# Substitutions in a minibinder against a Roseimicrobium PepSY domain-containing protein

Target, possibly one domain of the protein: MKKSPTPNAKAKTALLLTTLMGTVFLGVAQADTNEVPLNSCPAPVQAAIESNKQGGKLNEIKLLTVEGRQLYVVDLDLAGKRDLKLHVTADGSVVKSREDVSLSQAPVAVKSAAEALVPTGGHIEDVEKEVSGGKTTYVVEIDVKNGADIKAVFAEDGTVISKRAD

Starting binder, 87 residues: SVEELAAVLASLIQQYIAMANRLLYVRRRMRRGKRKGKGKGKKEKRKEEDEEEALEIFLEELMKEIIRAYRALMRELRREARRRRRQ

The two are predicted to dock like this:
């Protein structure tokens, strides 16, 4: 029942210094991930999910919070055991999406470039279409026999944006 | 004021650095887990991937905010310089 009706300048200064020192001292962002129900999401996020779900079944919504910034990561199950992932900000903007596709659904240039990376005994394990900032890329995972897997990212024209051994 | 704008810019830069450091940490953990070939479950691997993607998105947005804050600070500094010349 006790209240402090008048915070003093020293208390405000100490709170500010403590907050600043905590941030500077760690130098590494704090991150939280929580699964949340659809009805707890902001209305714009709910609308964005409905507009972009492609008839898929909502599987899971995770709220990622990093330094007070929020991102809703939405997993949906599409027909044919394909996954769809939406990244939605609190205002309802879909800033990135990722969708499982078949290699034949990718542009021919991407298919050719990806197949050229497959070593003997390897195979293409997964192909995802990614849309971010109005740009479309294809993320291809290649399973390598007796070696590290390859994760490659291609532009629509087949240009290799990145390639790394996993 | 110049002081307020500089404080906003400094805060955004501190956030950017903290997130960039977290992204590097997450990427190292992901690389170590893959190099061993096992030792992480599918759920933990997916969690790290989700975090990496969120950090990349936030860093891109923070950079835009930093640029805007920097431009606002420079405009105010030029405005103050003009005001001092007239005095």
């Amino acid at each position: 029942m006790k209240k402090s009706p008048t915070p003093n300048a020293k208390a405000k200064t100490a709170l500010l210094l403590t907050t600043l020192m905590g941030t500077v001292f760690l130098g590494v962002a704090q991150a939280d991930t929580n699964e949340v129900p659809l009805n707890s999401c902001p209305a714009p996020v709910q609308a964005a999910i409905e507009s972009n779900k492609q008839g898929g079944k909502l599987n899971e919504i995770k709220l990622l919070t990093v330094e007070g910034r929020q991102l809703y990561v939405v997993d949906l199950d599409l027909a044919g055991k394909r996954d769809l992932k939406l990244h939605v900000t609190a205002d309802g903007s879909v800033v990135k999406s990722r969708e499982d596709v078949s290699l034949s659904q990718a542009p021919v240039a991407v298919k050719s470039a990806a197949e050229a990376l497959v070593p003997t005994g390897g195979h293409i394990e997964d192909v995802e279409k990614e849309v971010s900032g109005g740009k479309t890329t294809y993320v291809v995972e290649i399973d390598v026999k007796n070696g590290a897997d390859i994760k490659a990212v291609f532009a629509e024209d087949g240009t290799v944006i990145s390639k790394r051994a996993d | 004021s110049v002081e307020e704008l500089a404080a906003v810019l400094a805060s955004l830069i501190q956030q950017y650095i903290a997130m960039a450091n977290r992204l590097l940490y997450v990427r190292r953990r992901m690389r170590r887990g893959k190099r061993k070939g096992k030792g992480k479950g599918k759920k933990e691997k997916r969690k790290e991937e989700d975090e990496e993607e969120a950090l990349e998105i936030f860093l891109e947005e923070l950079m835009k905010e930093i640029i805007r804050a920097y431009r606002a600070l420079m405009r105010e500094l030029r405005r103050e310089a003009r005001r001092r010349r007239r005095q």

The binder's first helix lay along the target's Gly27–Ala29 loop. Its second crossed target strands where Leu64, Val66 and Leu71 formed a hydrophobic patch, bordered by basic Lys62, Arg69, Lys85 and Arg98. All structures and effects here were computed predictions, not measurements.

## Ile17 to Val, Arg22 to Glu, Glu51 to Asp

Binder Arg22 lay against target Val28 and Ala29; Ile17 and Glu51 made only glancing contacts. The mutant was predicted to bind far less avidly than the starting design, which remained the incumbent. The pose shifted and Glu22 only grazed the loop, suggesting lost packing contributed.

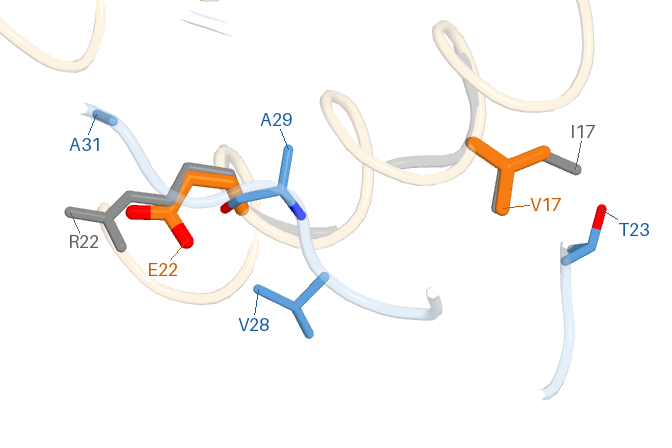
Arg22 to Glu and Ile17 to Val near target Val28 and Ala29, with old side chains overlaid in gray, new ones orange and target residues blue. Dashes in these pictures mark polar contacts in a single prediction; the text follows the consensus of the predictions, so the two can differ.

## Arg22 to Ala, Lys34 to Arg, Glu51 to Tyr

Arg22 covered the loop, Lys34 paired with target Asp166, and Glu51 brushed target Ala31 and Leu64. Against the incumbent, predicted binding was inferior. Tyr51 reached target Gly27 and Val66, but Ala22 held no contact. Losing the Asp166 salt bridge and both original loop hydrogen bonds probably outweighed the gain.

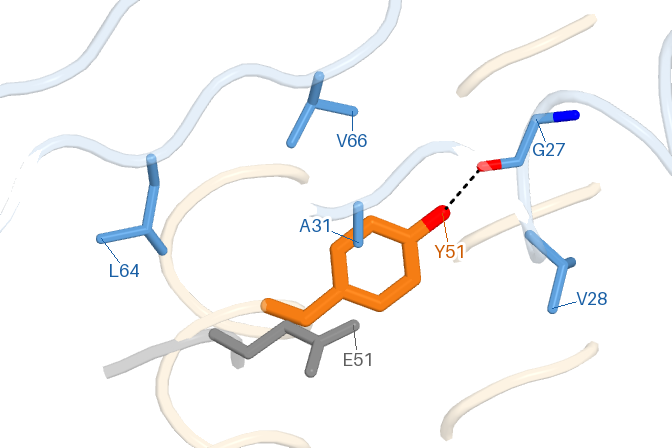
Glu51 to Tyr near target Gly27 and Val66.

## Gln14 to His, Ala18 to Val, Phe58 to Gln

Gln14 had no steady partner, Ala18 shared a backbone hydrogen bond with target Ala29, and Phe58 nestled among target Val66, Arg69, Gln70 and Leu71. Following these substitutions, the binder was expected to bind less tightly. His14 met target Leu20, but Val18 lacked the hydrogen bond and Gln58 kept only Leu71, probably a poor exchange for broad aromatic packing.

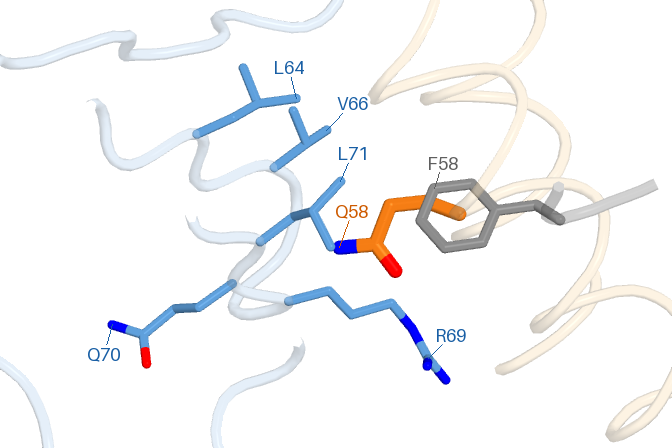
Phe58 to Gln near target Val66, Arg69 and Leu71.

## Glu53 to Ala, Leu62 to Ile, Glu65 to Arg

Glu53 formed salt bridges with target Lys85 and Arg98, while Leu62 and Glu65 engaged target Arg69. The computed verdict was reduced binding. Ile62 kept its contact, but Ala53 lost both bridges and Arg65 faced a like charge, suggesting an electrostatic cost.

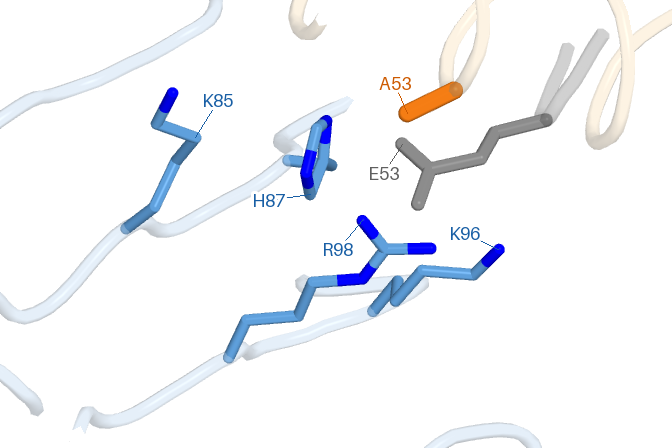
Glu53 to Ala near target Lys85 and Arg98.

## Glu53 to Met, Leu55 to Asp, Glu56 to Ala

Glu53 held its two bridges, Leu55 touched target Val66, and Glu56 had no steady partner. Predicted binding went down sharply. In a shifted pose, Met53 rested on target His87 and Lys96, while Asp55 scarcely reached Val66. A carboxylate probably suited that nonpolar surface poorly.

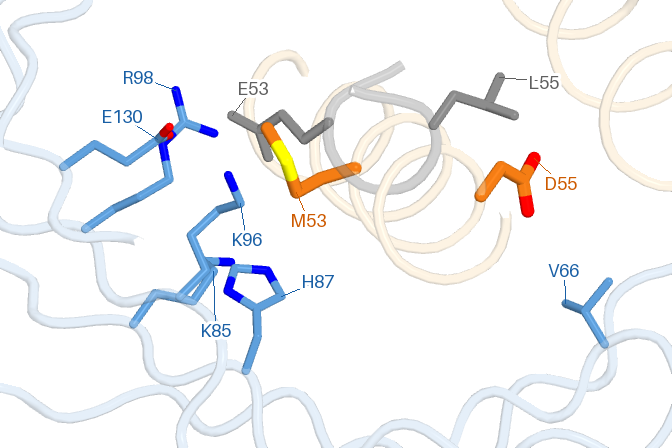
Glu53 to Met and Leu55 to Asp near target Val66, His87 and Lys96.

## Arg46 to Lys, Ala54 to Leu, Leu62 to Tyr

Arg46 grazed target Asp75, Ala54 sat on target Leu64, and Leu62 on target Arg69. The set appeared strongly detrimental to modelled binding. No reliable pose emerged, so crowding by the larger Leu54 or Tyr62 remained a guess.

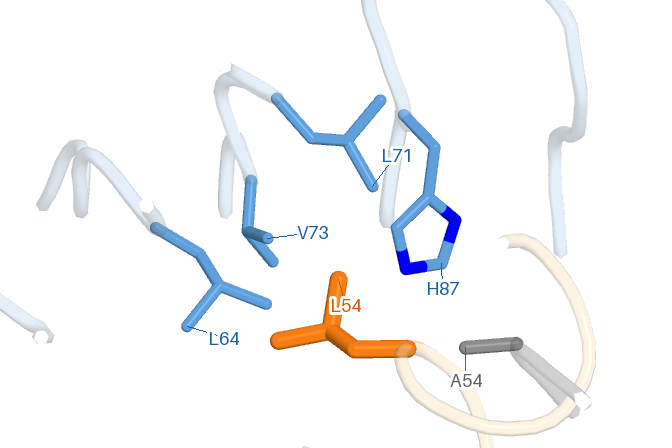
Ala54 to Leu near target Leu64 and Leu71.

## Ile17 to Lys, Ala18 to Leu, Arg22 to His

Ile17 brushed target Gly27; Ala18 and Arg22 lay against target Val28 and Ala29. The mutant was predicted to bind less avidly than the incumbent. His22 retained Ala29, but Leu18 and binder Asn21 lost their loop contacts. Leucine may have fitted poorly so near the target backbone.

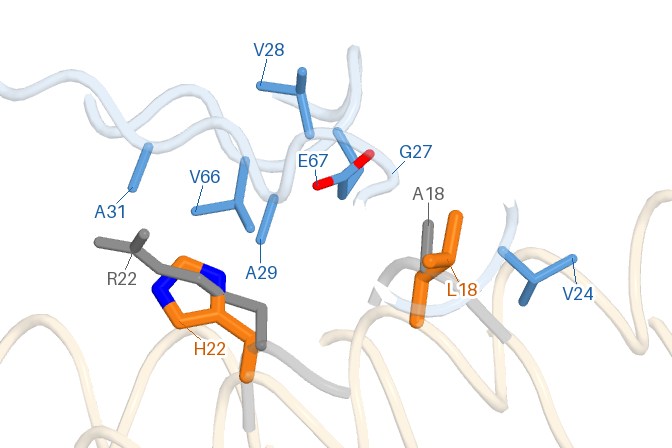
Arg22 to His and Ala18 to Leu near target Val28, Ala29 and Glu67.

## Gln15 to Asn, Lys34 to Glu, Glu53 to Ile

Gln15 skimmed target Glu67 and Arg69, while Lys34 and Glu53 made salt bridges. Predicted binding was about indistinguishable from the incumbent's. Glu34 faced acidic target Asp166, but Ile53 met target His87 and Lys96. New bridges from binder Lys38 and Arg46 in the shifted pose may have offset those lost.

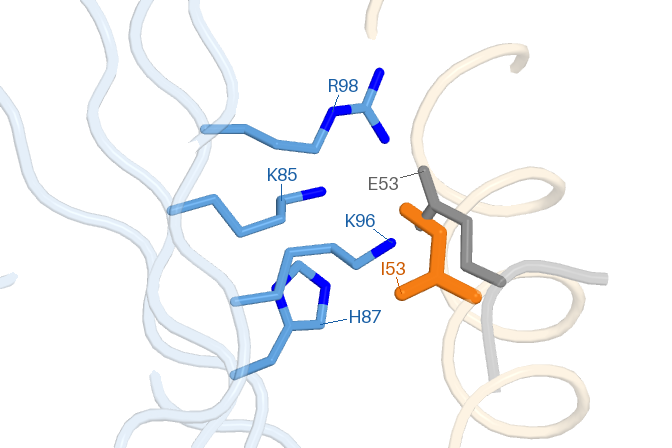
Glu53 to Ile near target His87 and Lys96.

## Met19 to Asn, Arg22 to Leu, Leu62 to Pro

Met19 touched target Val66, Glu67 and Arg69, Arg22 the loop, and Leu62 target Arg69. After these substitutions, the binder was expected to bind far less tightly. It could not be placed reliably. Proline, lacking a backbone amide hydrogen, may have disrupted the second helix.

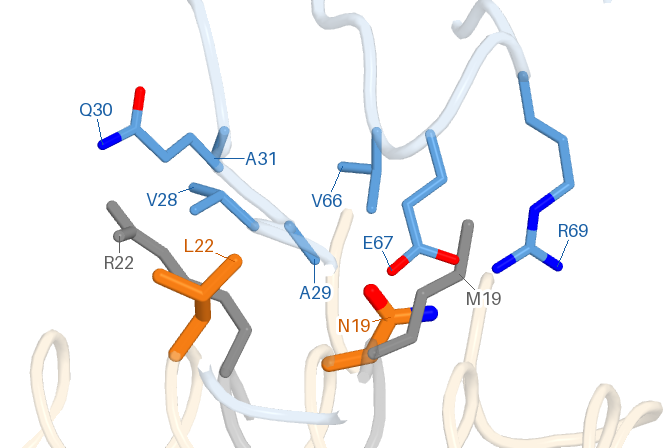
Met19 to Asn and Arg22 to Leu near target Val28, Ala29 and Val66.

## Ala18 to Asn, Glu53 to Leu, Ala54 to Val

Ala18 adjoined the loop, Glu53 bridged target Lys85 and Arg98, and Ala54 touched target Leu64. The computed verdict was improved binding, and this mutant became the incumbent.

Asn18 kept the backbone bond to target Ala29 and added a hydrogen bond to target Glu67. Leu53 lay across target His87, Lys96 and Arg98, while Val54 reached target Leu71 as well as Leu64. The extra bond and fuller hydrophobic packing plausibly helped, though no substitution was isolated.

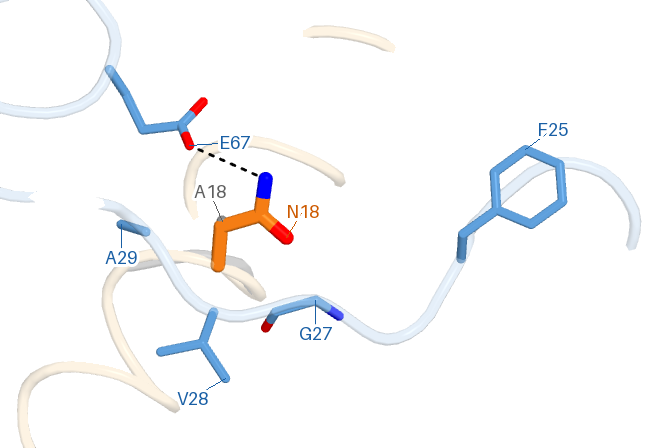
Ala18 to Asn, overlaid, near target Gly27, Ala29 and Glu67.

## Arg27 to Met, Lys47 to Gly, Glu65 to Leu

Arg27 sat near like-charged target Arg164, Lys47 grazed target Thr33 and Lys62, and Glu65 paired with target Arg69. Predicted binding fell below the new incumbent's. All three replacements made only marginal contact. Losing the bridge, or helix stability through glycine, may have outweighed any relief from repulsion.

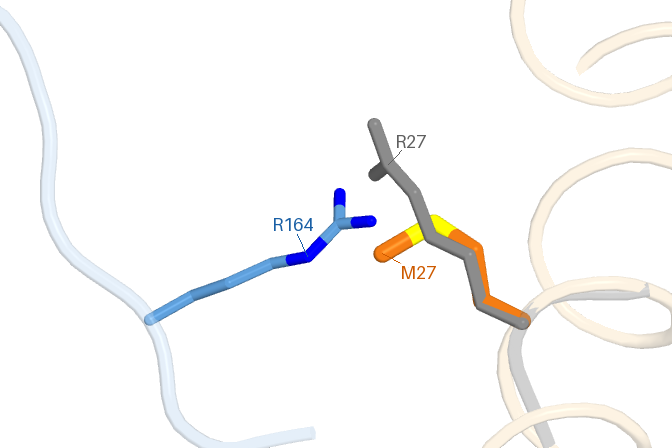
Arg27 to Met near target Arg164.

## Met19 to Ile, Glu51 to Val, Phe58 to Gln

Met19 and Phe58 both covered target Val66 and Arg69; Glu51 touched target Ala31. The combination appeared highly detrimental to predicted binding. The replacements made little or no contact, and binder Asn18 slipped off the loop. Weakening two neighbouring supports probably unseated the binder.

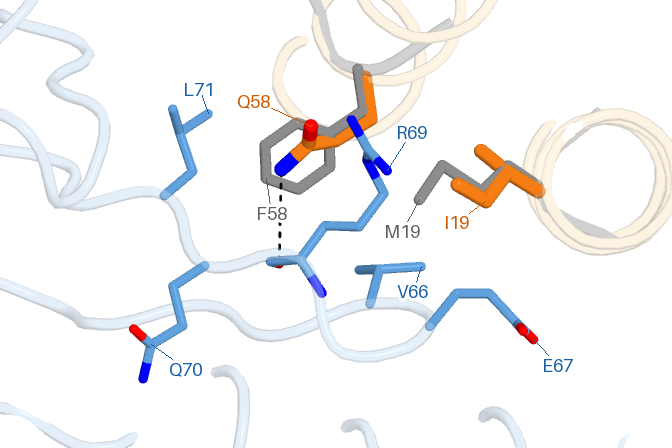
Phe58 to Gln and Met19 to Ile, overlaid, near target Val66 and Arg69.

## Arg22 to Gln, Arg31 to Lys, Glu65 to Gln

Arg22 covered the loop, Arg31 touched target Asp166, and Glu65 bridged to target Arg69. The mutant was expected to bind less avidly. Lys31 kept its contact, but Gln22 turned to target Glu67 and binder Asn18 left the loop. Gln65 still hydrogen-bonded to Arg69, probably an incomplete replacement for charge pairing.

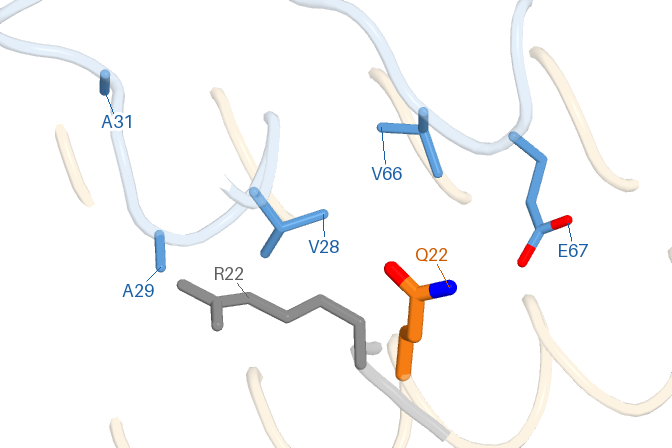
Arg22 to Gln near target Val28, Ala29 and Glu67.

## Gln15 to Met, Ile17 to Glu, Arg22 to Tyr

Gln15 hydrogen-bonded to target Arg69, Ile17 skimmed the loop, and Arg22 lay against it. Set against the incumbent, predicted binding was comparable, and nothing was carried forward. Met15 touched target Glu67 and Arg69, while Tyr22 spanned target Ala29 to Ala31, bonding to the latter's backbone. These gains perhaps compensated for two lost loop hydrogen bonds.

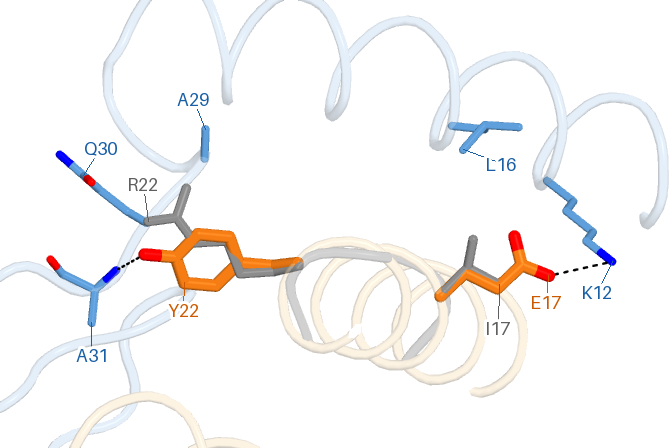
Arg22 to Tyr and Ile17 to Glu, overlaid, with target Ala29, Gln30 and Ala31.

## Ile13 to Val, Leu53 to Met, Glu65 to Phe

Ile13 grazed target Val24, Leu53 covered target His87, Lys96 and Arg98, and Glu65 paired with target Arg69. Following the substitutions, the binder was predicted to bind much less tightly. Met53 kept leucine's partners, but Phe65 hardly reached Arg69. The lost bridge and a shift that loosened binder Asn18 and Met19 probably contributed.

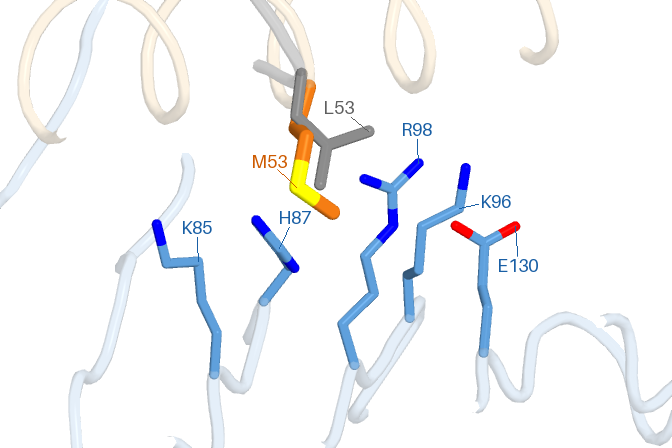
Leu53 to Met near target His87, Lys96 and Arg98.

## Ala10 to Gln, Ile17 to Val, Arg31 to Glu

Ala10 touched target Leu20, Ile17 brushed the loop, and Arg31 met target Asp166. The computed verdict was essentially unchanged binding, so the incumbent stayed. Gln10 hydrogen-bonded to target Thr23 and Val17 settled on target Val24, possibly balancing Glu31's retreat from Asp166.

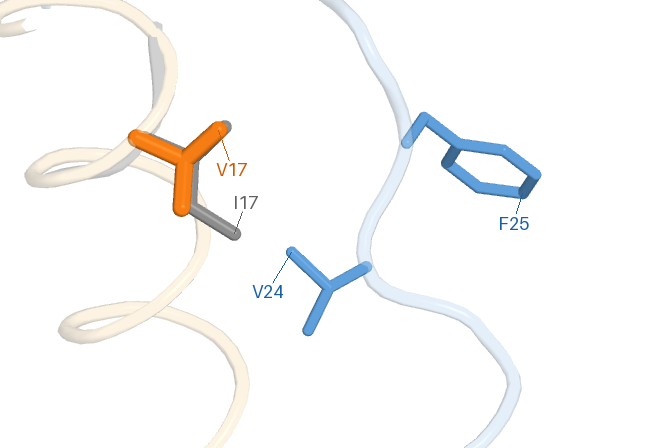
Ile17 to Val near target Val24 and Phe25.

## Arg27 to Lys, Asp50 to Thr, Leu53 to Ile

Arg27 neighboured target Arg164, Asp50 bridged target Lys62 and Lys85, and Leu53 covered target His87, Lys96 and Arg98. Predicted binding dropped steeply. The binder adopted a different pose, with Thr50 and Ile53 both on target Leu64. Asp50's bridges may have helped hold the helix in register.

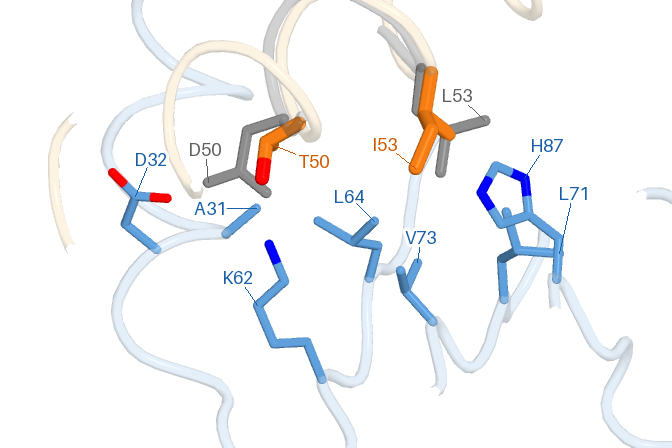
Asp50 to Thr and Leu53 to Ile, overlaid, near target Lys62, Leu64 and His87.

## Ala10 to Gln, Lys47 to Asp, Leu53 to Asp

Ala10 touched target Leu20, Lys47 grazed target Lys62, and Leu53 lay beside target His87 and Arg98. The set appeared beneficial to predicted binding, and this mutant became the incumbent.

Gln10 stayed on Leu20. Asp47 paired with Lys62 despite nearby target Glu60, which gained binder Lys43 as a partner. Asp53 kept His87 and bridged to Arg98. Better charge matching along this basic edge was the likely reason.

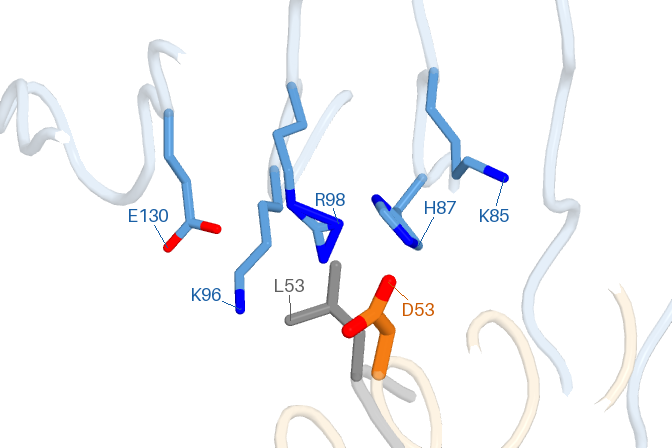
Leu53 to Asp near target His87 and Arg98.

## The resulting design and what the target favored

Best design overall: SVEELAAVLQSLIQQYINMANRLLYVRRRMRRGKRKGKGKGKKEKRDEEDEEDVLEIFLEELMKEIIRAYRALMRELRREARRRRRQ

It carried Ala10 to Gln, Ala18 to Asn, Lys47 to Asp, Glu53 to Asp and Ala54 to Val. Its interface was confidently modelled, and its predicted binding exceeded the starting design's.

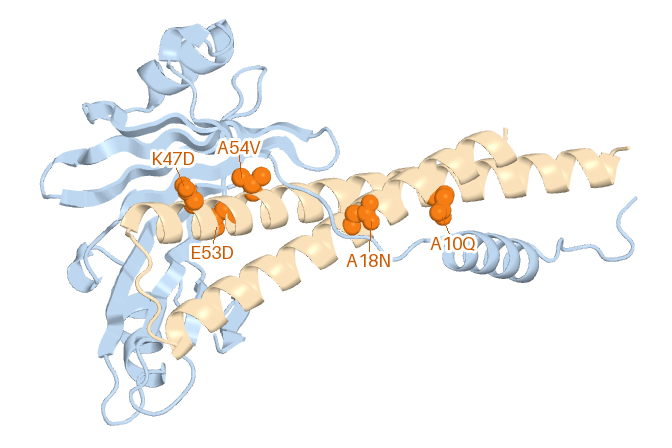
The final complex, with the target pale blue, the binder pale orange and substituted side chains as orange spheres.

Because substitutions came in threes, individual preferences remained inferences. The predictions favored a nonpolar centre of binder Met19, Val54, Leu55, Ile57 and Phe58 over target Leu64, Val66 and Leu71. Around it they favored acids at binder positions 47, 50, 53 and 65, facing target Lys62, Lys85, Arg98 and Arg69, although 53 also accepted hydrophobic packing. Along the target loop, they favored hydrogen-bonding asparagines at binder positions 18 and 21 and a large side chain at 22, arginine or possibly tyrosine.

The predictions disfavored every mutant that replaced binder Met19, Asp50, Phe58 or Glu65, and those placing valine or leucine at 18, an acid at 55, or proline within the second helix.